# Nanobody recognition of a mixed nonpolar and charged site

The site posed a chemical problem: exposed leucines and isoleucines lay among charged side chains and the polar backbone of β-strands. A binder had to cover the greasy surface without leaving polar groups buried and unpaired. The target was an ABC-type transport auxiliary lipoprotein component domain-containing protein from Alphaproteobacteria, and the binder was a 117-residue nanobody (VHH). Every structure and binding outcome described here was computed rather than measured.

Target sequence: MLRSKMMTVLALILAGGLLAGCKTGTTPPPPQIFATDAYQPLNLNARRLEIIDNWQMPVADPYIGYRVSPLPSNILADWASHVLRPAGGSGEIIFDMKRVAVTMTDLPNKVGIDGLLTDQQSRKITAEIKVKIMWLQPVGGTQASADLSASHSITIRESATANEVNKVVNEAMKGALIRLDSQTRKELAKIDRIILR

Starting nanobody: QVQLVESGGGLVQAGDSLRLSCAASGRDFNAQIMGWFRQAPGKERERVASIFWVDGSTDYADSVKGRFTISRDNAKRTLYLQMNTLKPEDTAVYYCAALDEDDKLYWGQGTQVTVSS

Residues were numbered sequentially along each chain, not by an antibody scheme. Those named below belonged to the nanobody up to number 105 and to the target from 107 onward. Each variant was built on and compared with the baseline, the best design up to that point.

## 1. Phe52→Trp

Phe52, in CDR2, rested against target Thr118, Gln120, Ser122, Thr155, Ile156 and Arg157. In silico, the Phe52→Trp variant's affinity declined relative to the baseline, and the change was dropped. No reliable binding pose emerged. The larger ring may have been hard to accommodate in this arrangement of the interface.

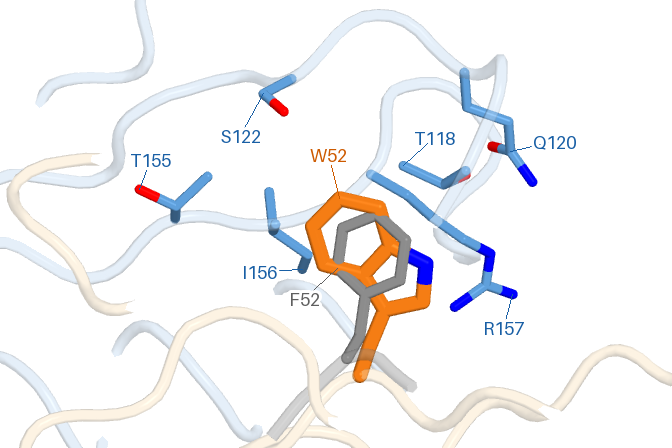
Phe52→Trp, with the old side chain gray, the new one orange and target residues, including Thr118, Ser122 and Arg157, blue. Each close-up shows one of several predicted models, with close polar atoms joined by dashes; only those that persist from model to model count as bonds in the text.

## 2. Gln32→Ile/Phe52→Asp

Gln32, in CDR1, touched target Ile154 and Thr155 and hydrogen-bonded to the side chain and backbone of Thr155, while Phe52 covered the adjoining patch. The predicted outcome of Gln32→Ile/Phe52→Asp was a large loss of binding, so neither change was kept. The variant could not be placed with confidence. Losing the amide, replacing a ring with a charge, or both could have been responsible.

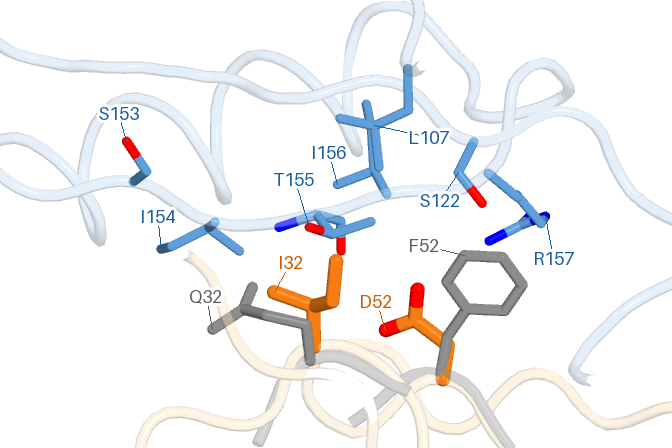
Gln32→Ile/Phe52→Asp laid onto the earlier design's pose, near target Ile154, Thr155 and Arg157.

## 3. Phe52→Ile

This change put a branched aliphatic group in place of the ring that reached from target Thr118 to Arg157. The binder bearing Phe52→Ile was predicted to stick far worse than the baseline and was set aside. Its pose was uncertain, but the result suggested that position 52 needed an aromatic ring's size or flatness as well as hydrophobicity.

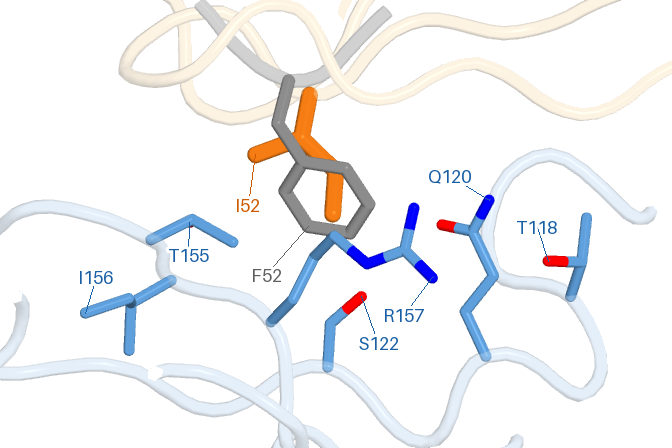
Phe52→Ile beside target Thr118, Ser122, Ile156 and Arg157.

## 4. Gln32→Tyr/Asp55→Glu

Gln32 hydrogen-bonded to target Thr155, and Asp55 in CDR2 formed a salt bridge with target Arg157. The model indicated that Gln32→Tyr/Asp55→Glu weakened the interface, and the baseline stood. No dependable contacts could be assigned. Tyrosine may have failed to replace the amide's hydrogen bonds, or the longer acid may have fitted less well.

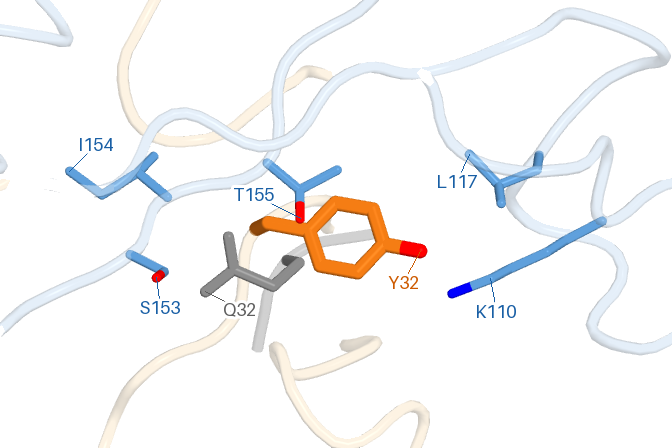
Gln32→Tyr near target Ser153, Ile154 and Thr155.

## 5. Leu99→Phe

Leu99, in CDR3, only grazed target Asp114 and Leu117. Leu99→Phe was evaluated for its effect on binding, and the computed call was neutral, so leucine stayed. The ring reached target Leu107, while nanobody Gln32, Phe52 and Val54 lost contact with target Ile154, Gln120 and Val168, respectively. The gain and losses plausibly cancelled.

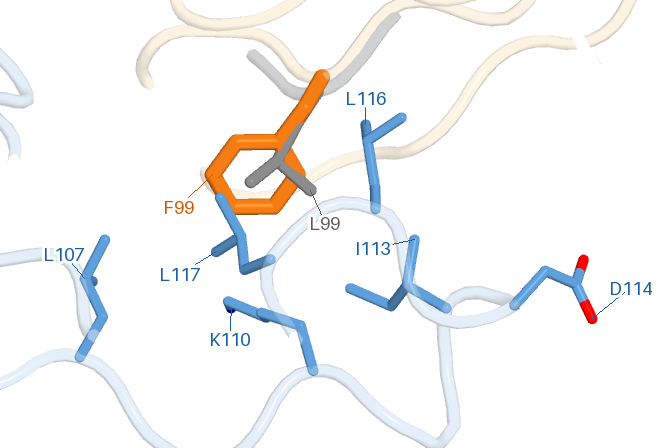
Leu99→Phe among target Leu107, Asp114 and Leu117.

## 6. Ile33→Tyr

Ile33, in CDR1, sat against target Leu117 and Thr155. The Ile33→Tyr variant's computed affinity fell far below the baseline's, and isoleucine was retained. The model found no convincing complex. A long ring with a polar tip probably fitted poorly between these target residues.

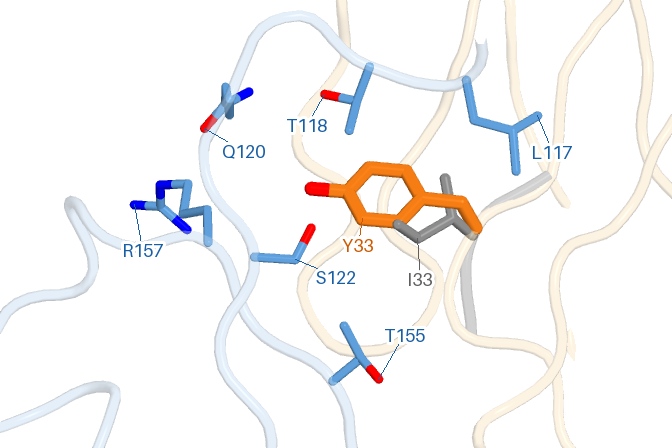
Ile33→Tyr superimposed on the earlier design's pose, with target Leu117 and Thr155.

## 7. Asp103→Phe

Asp103, in CDR3, made a salt bridge with target Lys124. The modelled outcome of Asp103→Phe was a large loss of binding, and the change was discarded. The bound geometry was unresolved, but phenylalanine offered no negative charge, making loss of the ion pair a likely cause.

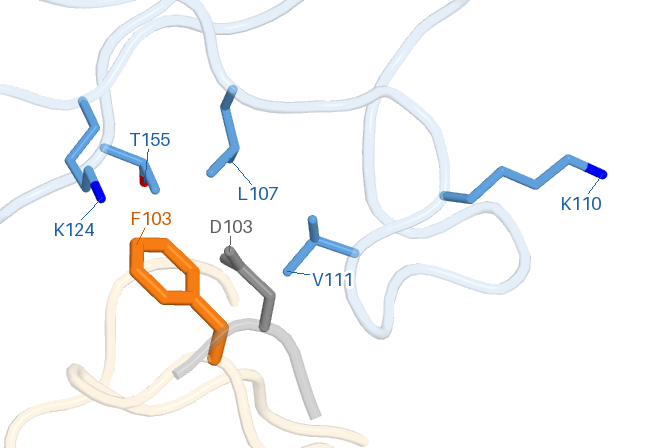
Asp103→Phe near target Leu107, Val111 and Lys124.

## 8. Val54→Leu/Ser57→Met

In CDR2, Val54 met target Ile154, Ile156 and Val168, while Ser57 brushed target Gln120 and Arg157. The binder bearing Val54→Leu/Ser57→Met was expected to hold the target far less well than the baseline and went no further. Without a trustworthy pose, contacts could not explain the loss or assign it to either change.

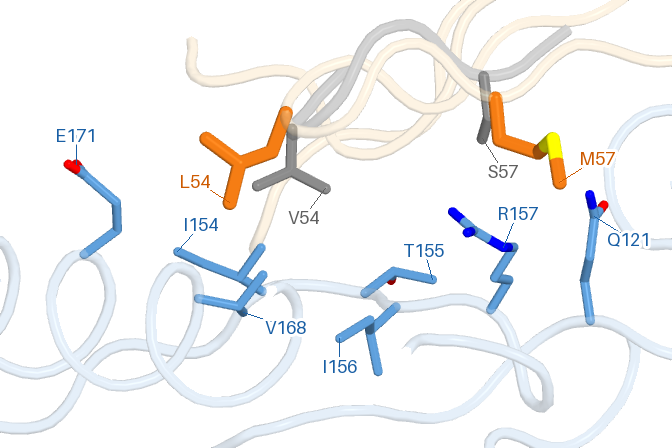
Val54→Leu/Ser57→Met with target Ile154, Ile156, Arg157 and Val168.

## 9. Ser50→Arg

Ser50, in CDR2, hydrogen-bonded to the backbone of target Leu117. According to the model, Ser50→Arg greatly weakened the interface, so serine remained. The arginine could not be located reliably. It probably needed more room than was available where a small hydroxyl had approached the target's main chain.

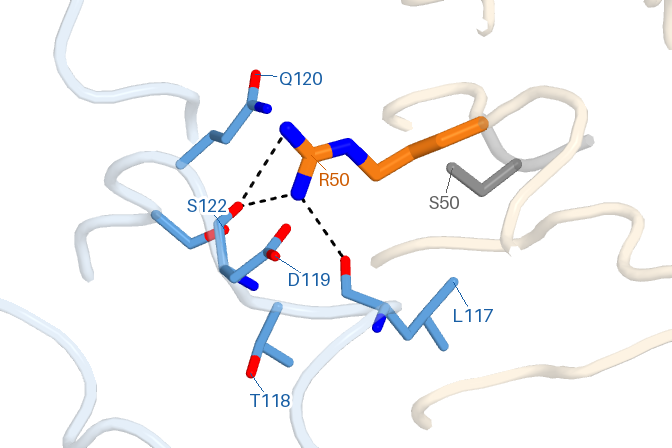
Ser50→Arg beside target Leu117, Thr118 and Asp119.

## 10. Gly35→Asp/Asp59→Asn

Gly35, in CDR1, lay just within reach of target Leu117. Asp59, in CDR2, touched target Asp119 and hydrogen-bonded to its backbone despite their like charges. The computed verdict on Gly35→Asp/Asp59→Asn was strongly unfavorable for binding, and both were dropped. No credible pose resulted. A carboxylate beside the leucine may have outweighed any relief of repulsion, though neither change was tested alone.

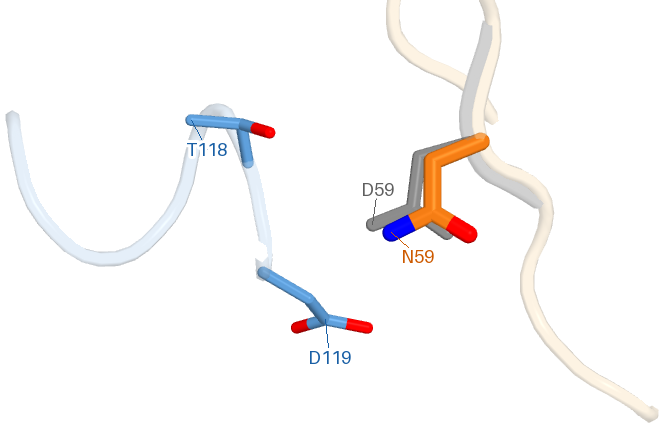
Asp59→Asn laid onto the earlier design's pose, next to target Thr118 and Asp119.

## 11. Val54→Tyr/Ala97→Ser

Val54 contacted the nonpolar patch of target Ile154, Ile156 and Val168, and Ala97 in CDR3 skimmed target Leu117. In silico, the Val54→Tyr/Ala97→Ser variant's affinity improved over the baseline, and it became the new baseline.

Tyr54 kept valine's contacts and added a hydrogen bond to the backbone of target Arg157, while Ser97 met target Leu116. The pose also shifted. Nanobody Asp59 gained a salt bridge with target Arg157, Asn30 bonded to the backbone of target Ser153, and Ile33 reached target Leu116. Target Leu117 lost its packing with nanobody Phe37 and Arg47 and its hydrogen bond with Ser50. Tyrosine's ring and hydroxyl plausibly suited a greasy patch bordered by backbone, but their contribution could not be separated from that of Ser97 or the shift.

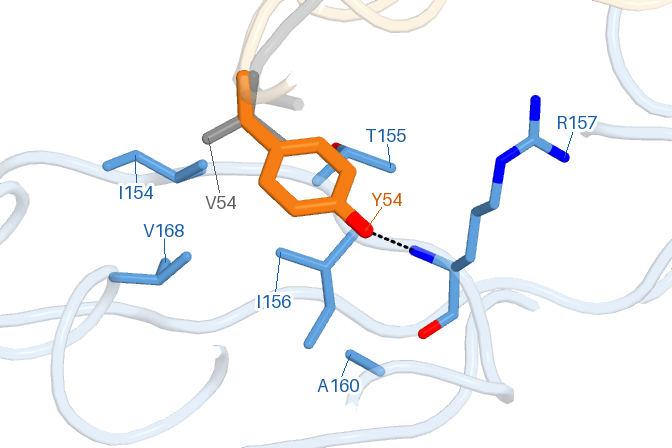
Val54→Tyr with target Ile154, Ile156, Arg157 and Val168.

## 12. Ile33→Met/Ser57→Glu

Ile33 now lay against target Leu116 and Leu117, and Ser57 hydrogen-bonded to target Arg157. The predicted result of Ile33→Met/Ser57→Glu was a loss of binding, and the pair was not kept.

Met33 retained both leucines, but Glu57 merely leaned on Arg157, which lost its salt bridge with nanobody Asp59. Nanobody Asn30, Tyr54 and Leu99 gained contacts with target His152, Glu171 and Ile113, respectively. Disrupted bonding around the arginine may have outweighed these gains, although methionine could also have contributed.

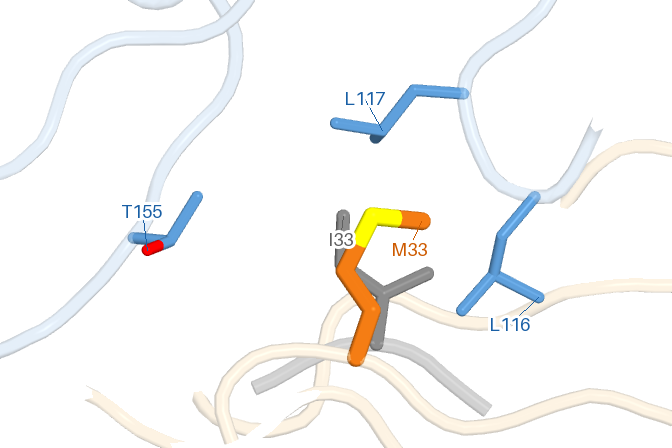
Ile33→Met beside target Leu116, Leu117 and Thr155.

## 13. Asp59→Glu/Asp102→Pro

Asp59 paired with target Arg157, while Asp102 in CDR3 had only marginal contact with target Lys124. The binder bearing Asp59→Glu/Asp102→Pro was predicted to stick far worse than the baseline, which stayed in place. The variant's orientation was uncertain. The longer acid could have misaligned the salt bridge, or proline could have distorted the loop carrying nanobody Glu101 and Asp103.

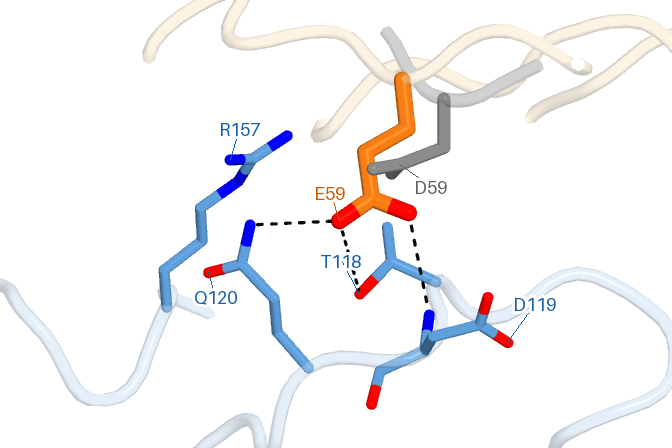
Asp59→Glu near target Asp119, Gln120 and Arg157.

## 14. Phe52→Trp

In the baseline containing Tyr54 and Ser97, Phe52 touched target Ser122, Ile156 and Arg157. The model indicated that Phe52→Trp strengthened the interface, and the change was carried forward.

Trp52 kept those contacts and extended to target Thr118 and Thr155, while Tyr54 gained packing against target Arg157. Nanobody Asn30 and Gln32 lost hydrogen bonds to the backbone of target Ser153, and Ile33 left target Leu116. The same change had lowered predicted binding in variant 1, so the intervening pose shift had probably made space for the larger ring.

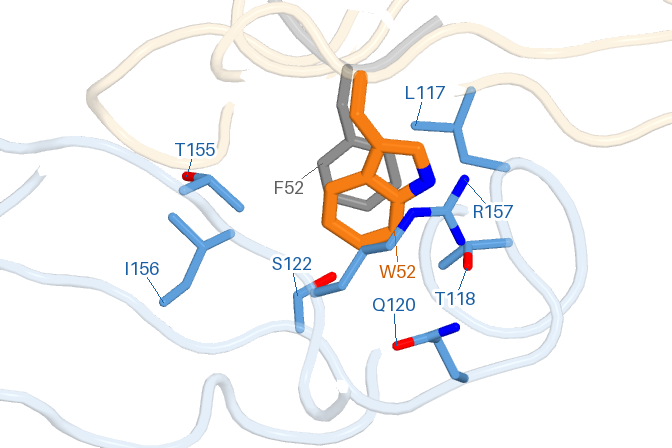
Phe52→Trp among target Thr118, Ser122, Thr155, Ile156 and Arg157.

## 15. Ile33→Phe/Leu99→Ile

Ile33 and Leu99 both pressed against target Leu117. When Ile33→Phe/Leu99→Ile was assessed for binding, the computed call was strongly unfavorable, and neither change was adopted. No well-defined pose emerged. The result for Ile33→Tyr pointed to aromatic bulk at position 33 as a likely cause, without excluding Ile99.

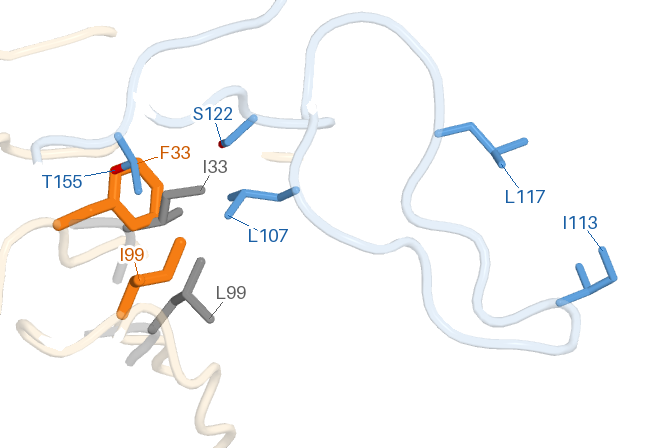
Ile33→Phe/Leu99→Ile with target Ile113, Leu117 and Thr155.

## 16. Tyr54→Phe/Asp59→Ile

Tyr54 contacted target Ile156, Arg157 and Val168 and bonded to the arginine's backbone, while Asp59 paired with its charge. The modelled affinity of the Tyr54→Phe/Asp59→Ile variant declined steeply, leaving the baseline unchanged.

Phe54 lay against target Ile154, Val168 and Glu171, and Ile59 scarcely reached target Gln120. Nanobody Trp52 lost target Thr118, and Leu99 lost target Leu117. New hydrogen bonds from CDR1 to target Ser153 and Thr155 did not compensate, nor did separating nanobody Asp55 from target Glu164. Removing both polar links to Arg157 probably drove the loss, in unknown proportions.

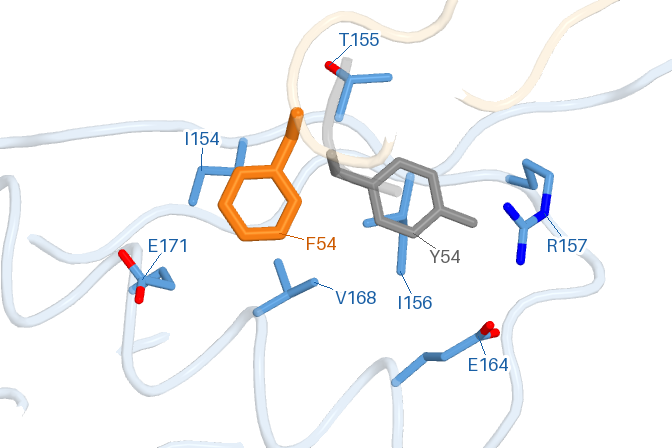
Tyr54→Phe near target Ile154, Arg157, Val168 and Glu171.

## 17. Asn30→Ser/Leu99→Phe

Asn30, in CDR1, lightly brushed target His152 and Arg179, and Leu99 rested on target Leu117. The predicted outcome of Asn30→Ser/Leu99→Phe was no real change in binding, so the baseline was retained. Ser30 still grazed His152, and Phe99 met target Leu107 and Val111. Nanobody Asp103 also reached Val111, while Arg47 lost its salt bridge with target Asp119. The exchanges apparently balanced.

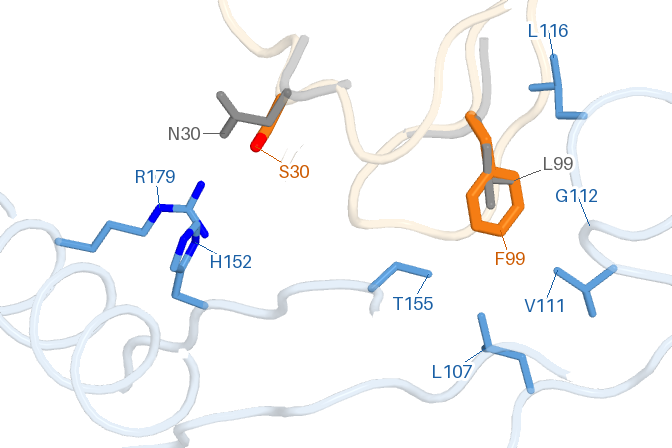
Asn30→Ser/Leu99→Phe with target Leu107, Val111, His152 and Arg179.

## 18. Leu99→Phe

Here Leu99, in contact with target Leu117, was changed alone. The binder bearing Leu99→Phe was predicted to stick about as well as the baseline and did not replace it. Phe99 touched target Leu107 instead, apparently trading one nonpolar contact for another of similar value.

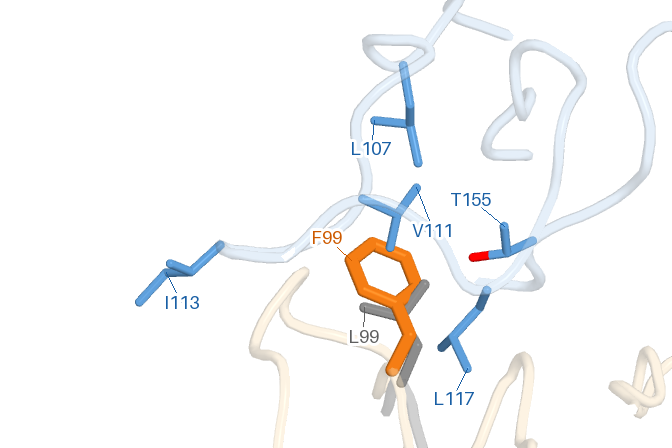
Leu99→Phe among target Leu107, Ile113 and Leu117.

## The resulting design

The best design was variant 14, carrying Phe52→Trp/Val54→Tyr/Ala97→Ser relative to the start. Its predicted binding was far better than the starting nanobody's, with moderate confidence in the modelled interface.

Final sequence: QVQLVESGGGLVQAGDSLRLSCAASGRDFNAQIMGWFRQAPGKERERVASIWWYDGSTDYADSVKGRFTISRDNAKRTLYLQMNTLKPEDTAVYYCSALDEDDKLYWGQGTQVTVSS

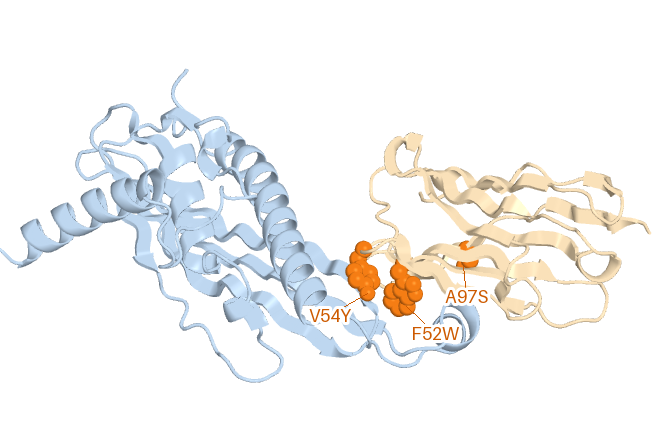
The whole final complex, with the target pale blue, the binder pale orange and side chains that differ from the start as orange spheres.

## What the target wanted from a binder

The predictions favored aromatic packing and polar partners around target Ile156 and Arg157. Nanobody position 52 did best with an aromatic ring: phenylalanine in the starting pose, tryptophan once Tyr54 and Ser97 were present. Tyr54 covered nonpolar surface while bonding to the arginine's backbone, Ser57 supplied a further hydrogen bond, and Asp59 supplied the countercharge.

Target Leu117 was surrounded in the final model by nanobody Ile33, Phe37, Arg47, Leu99 and Leu105, with the small Ser50 bonded to its backbone. Other polar contacts linked nanobody Gln32 to the backbone of target Thr155, Arg47 to target Asp119, Glu101 to target Arg179, and Asp103 to target Lys124. Position 99 accepted leucine or phenylalanine, while positions 37, 47, 101 and 105 were never varied.

The single-change predictions argued against tyrosine at 33, arginine at 50, isoleucine at 52 and phenylalanine in place of the acid at 103. Paired changes argued, less conclusively, against replacing Gln32, adding a charge at 35, or disturbing Ser57 and Asp59. Overall, the models favored compact side chains at 33 and 50, aromatic ones at 52 and 54, and acids facing the target's basic residues.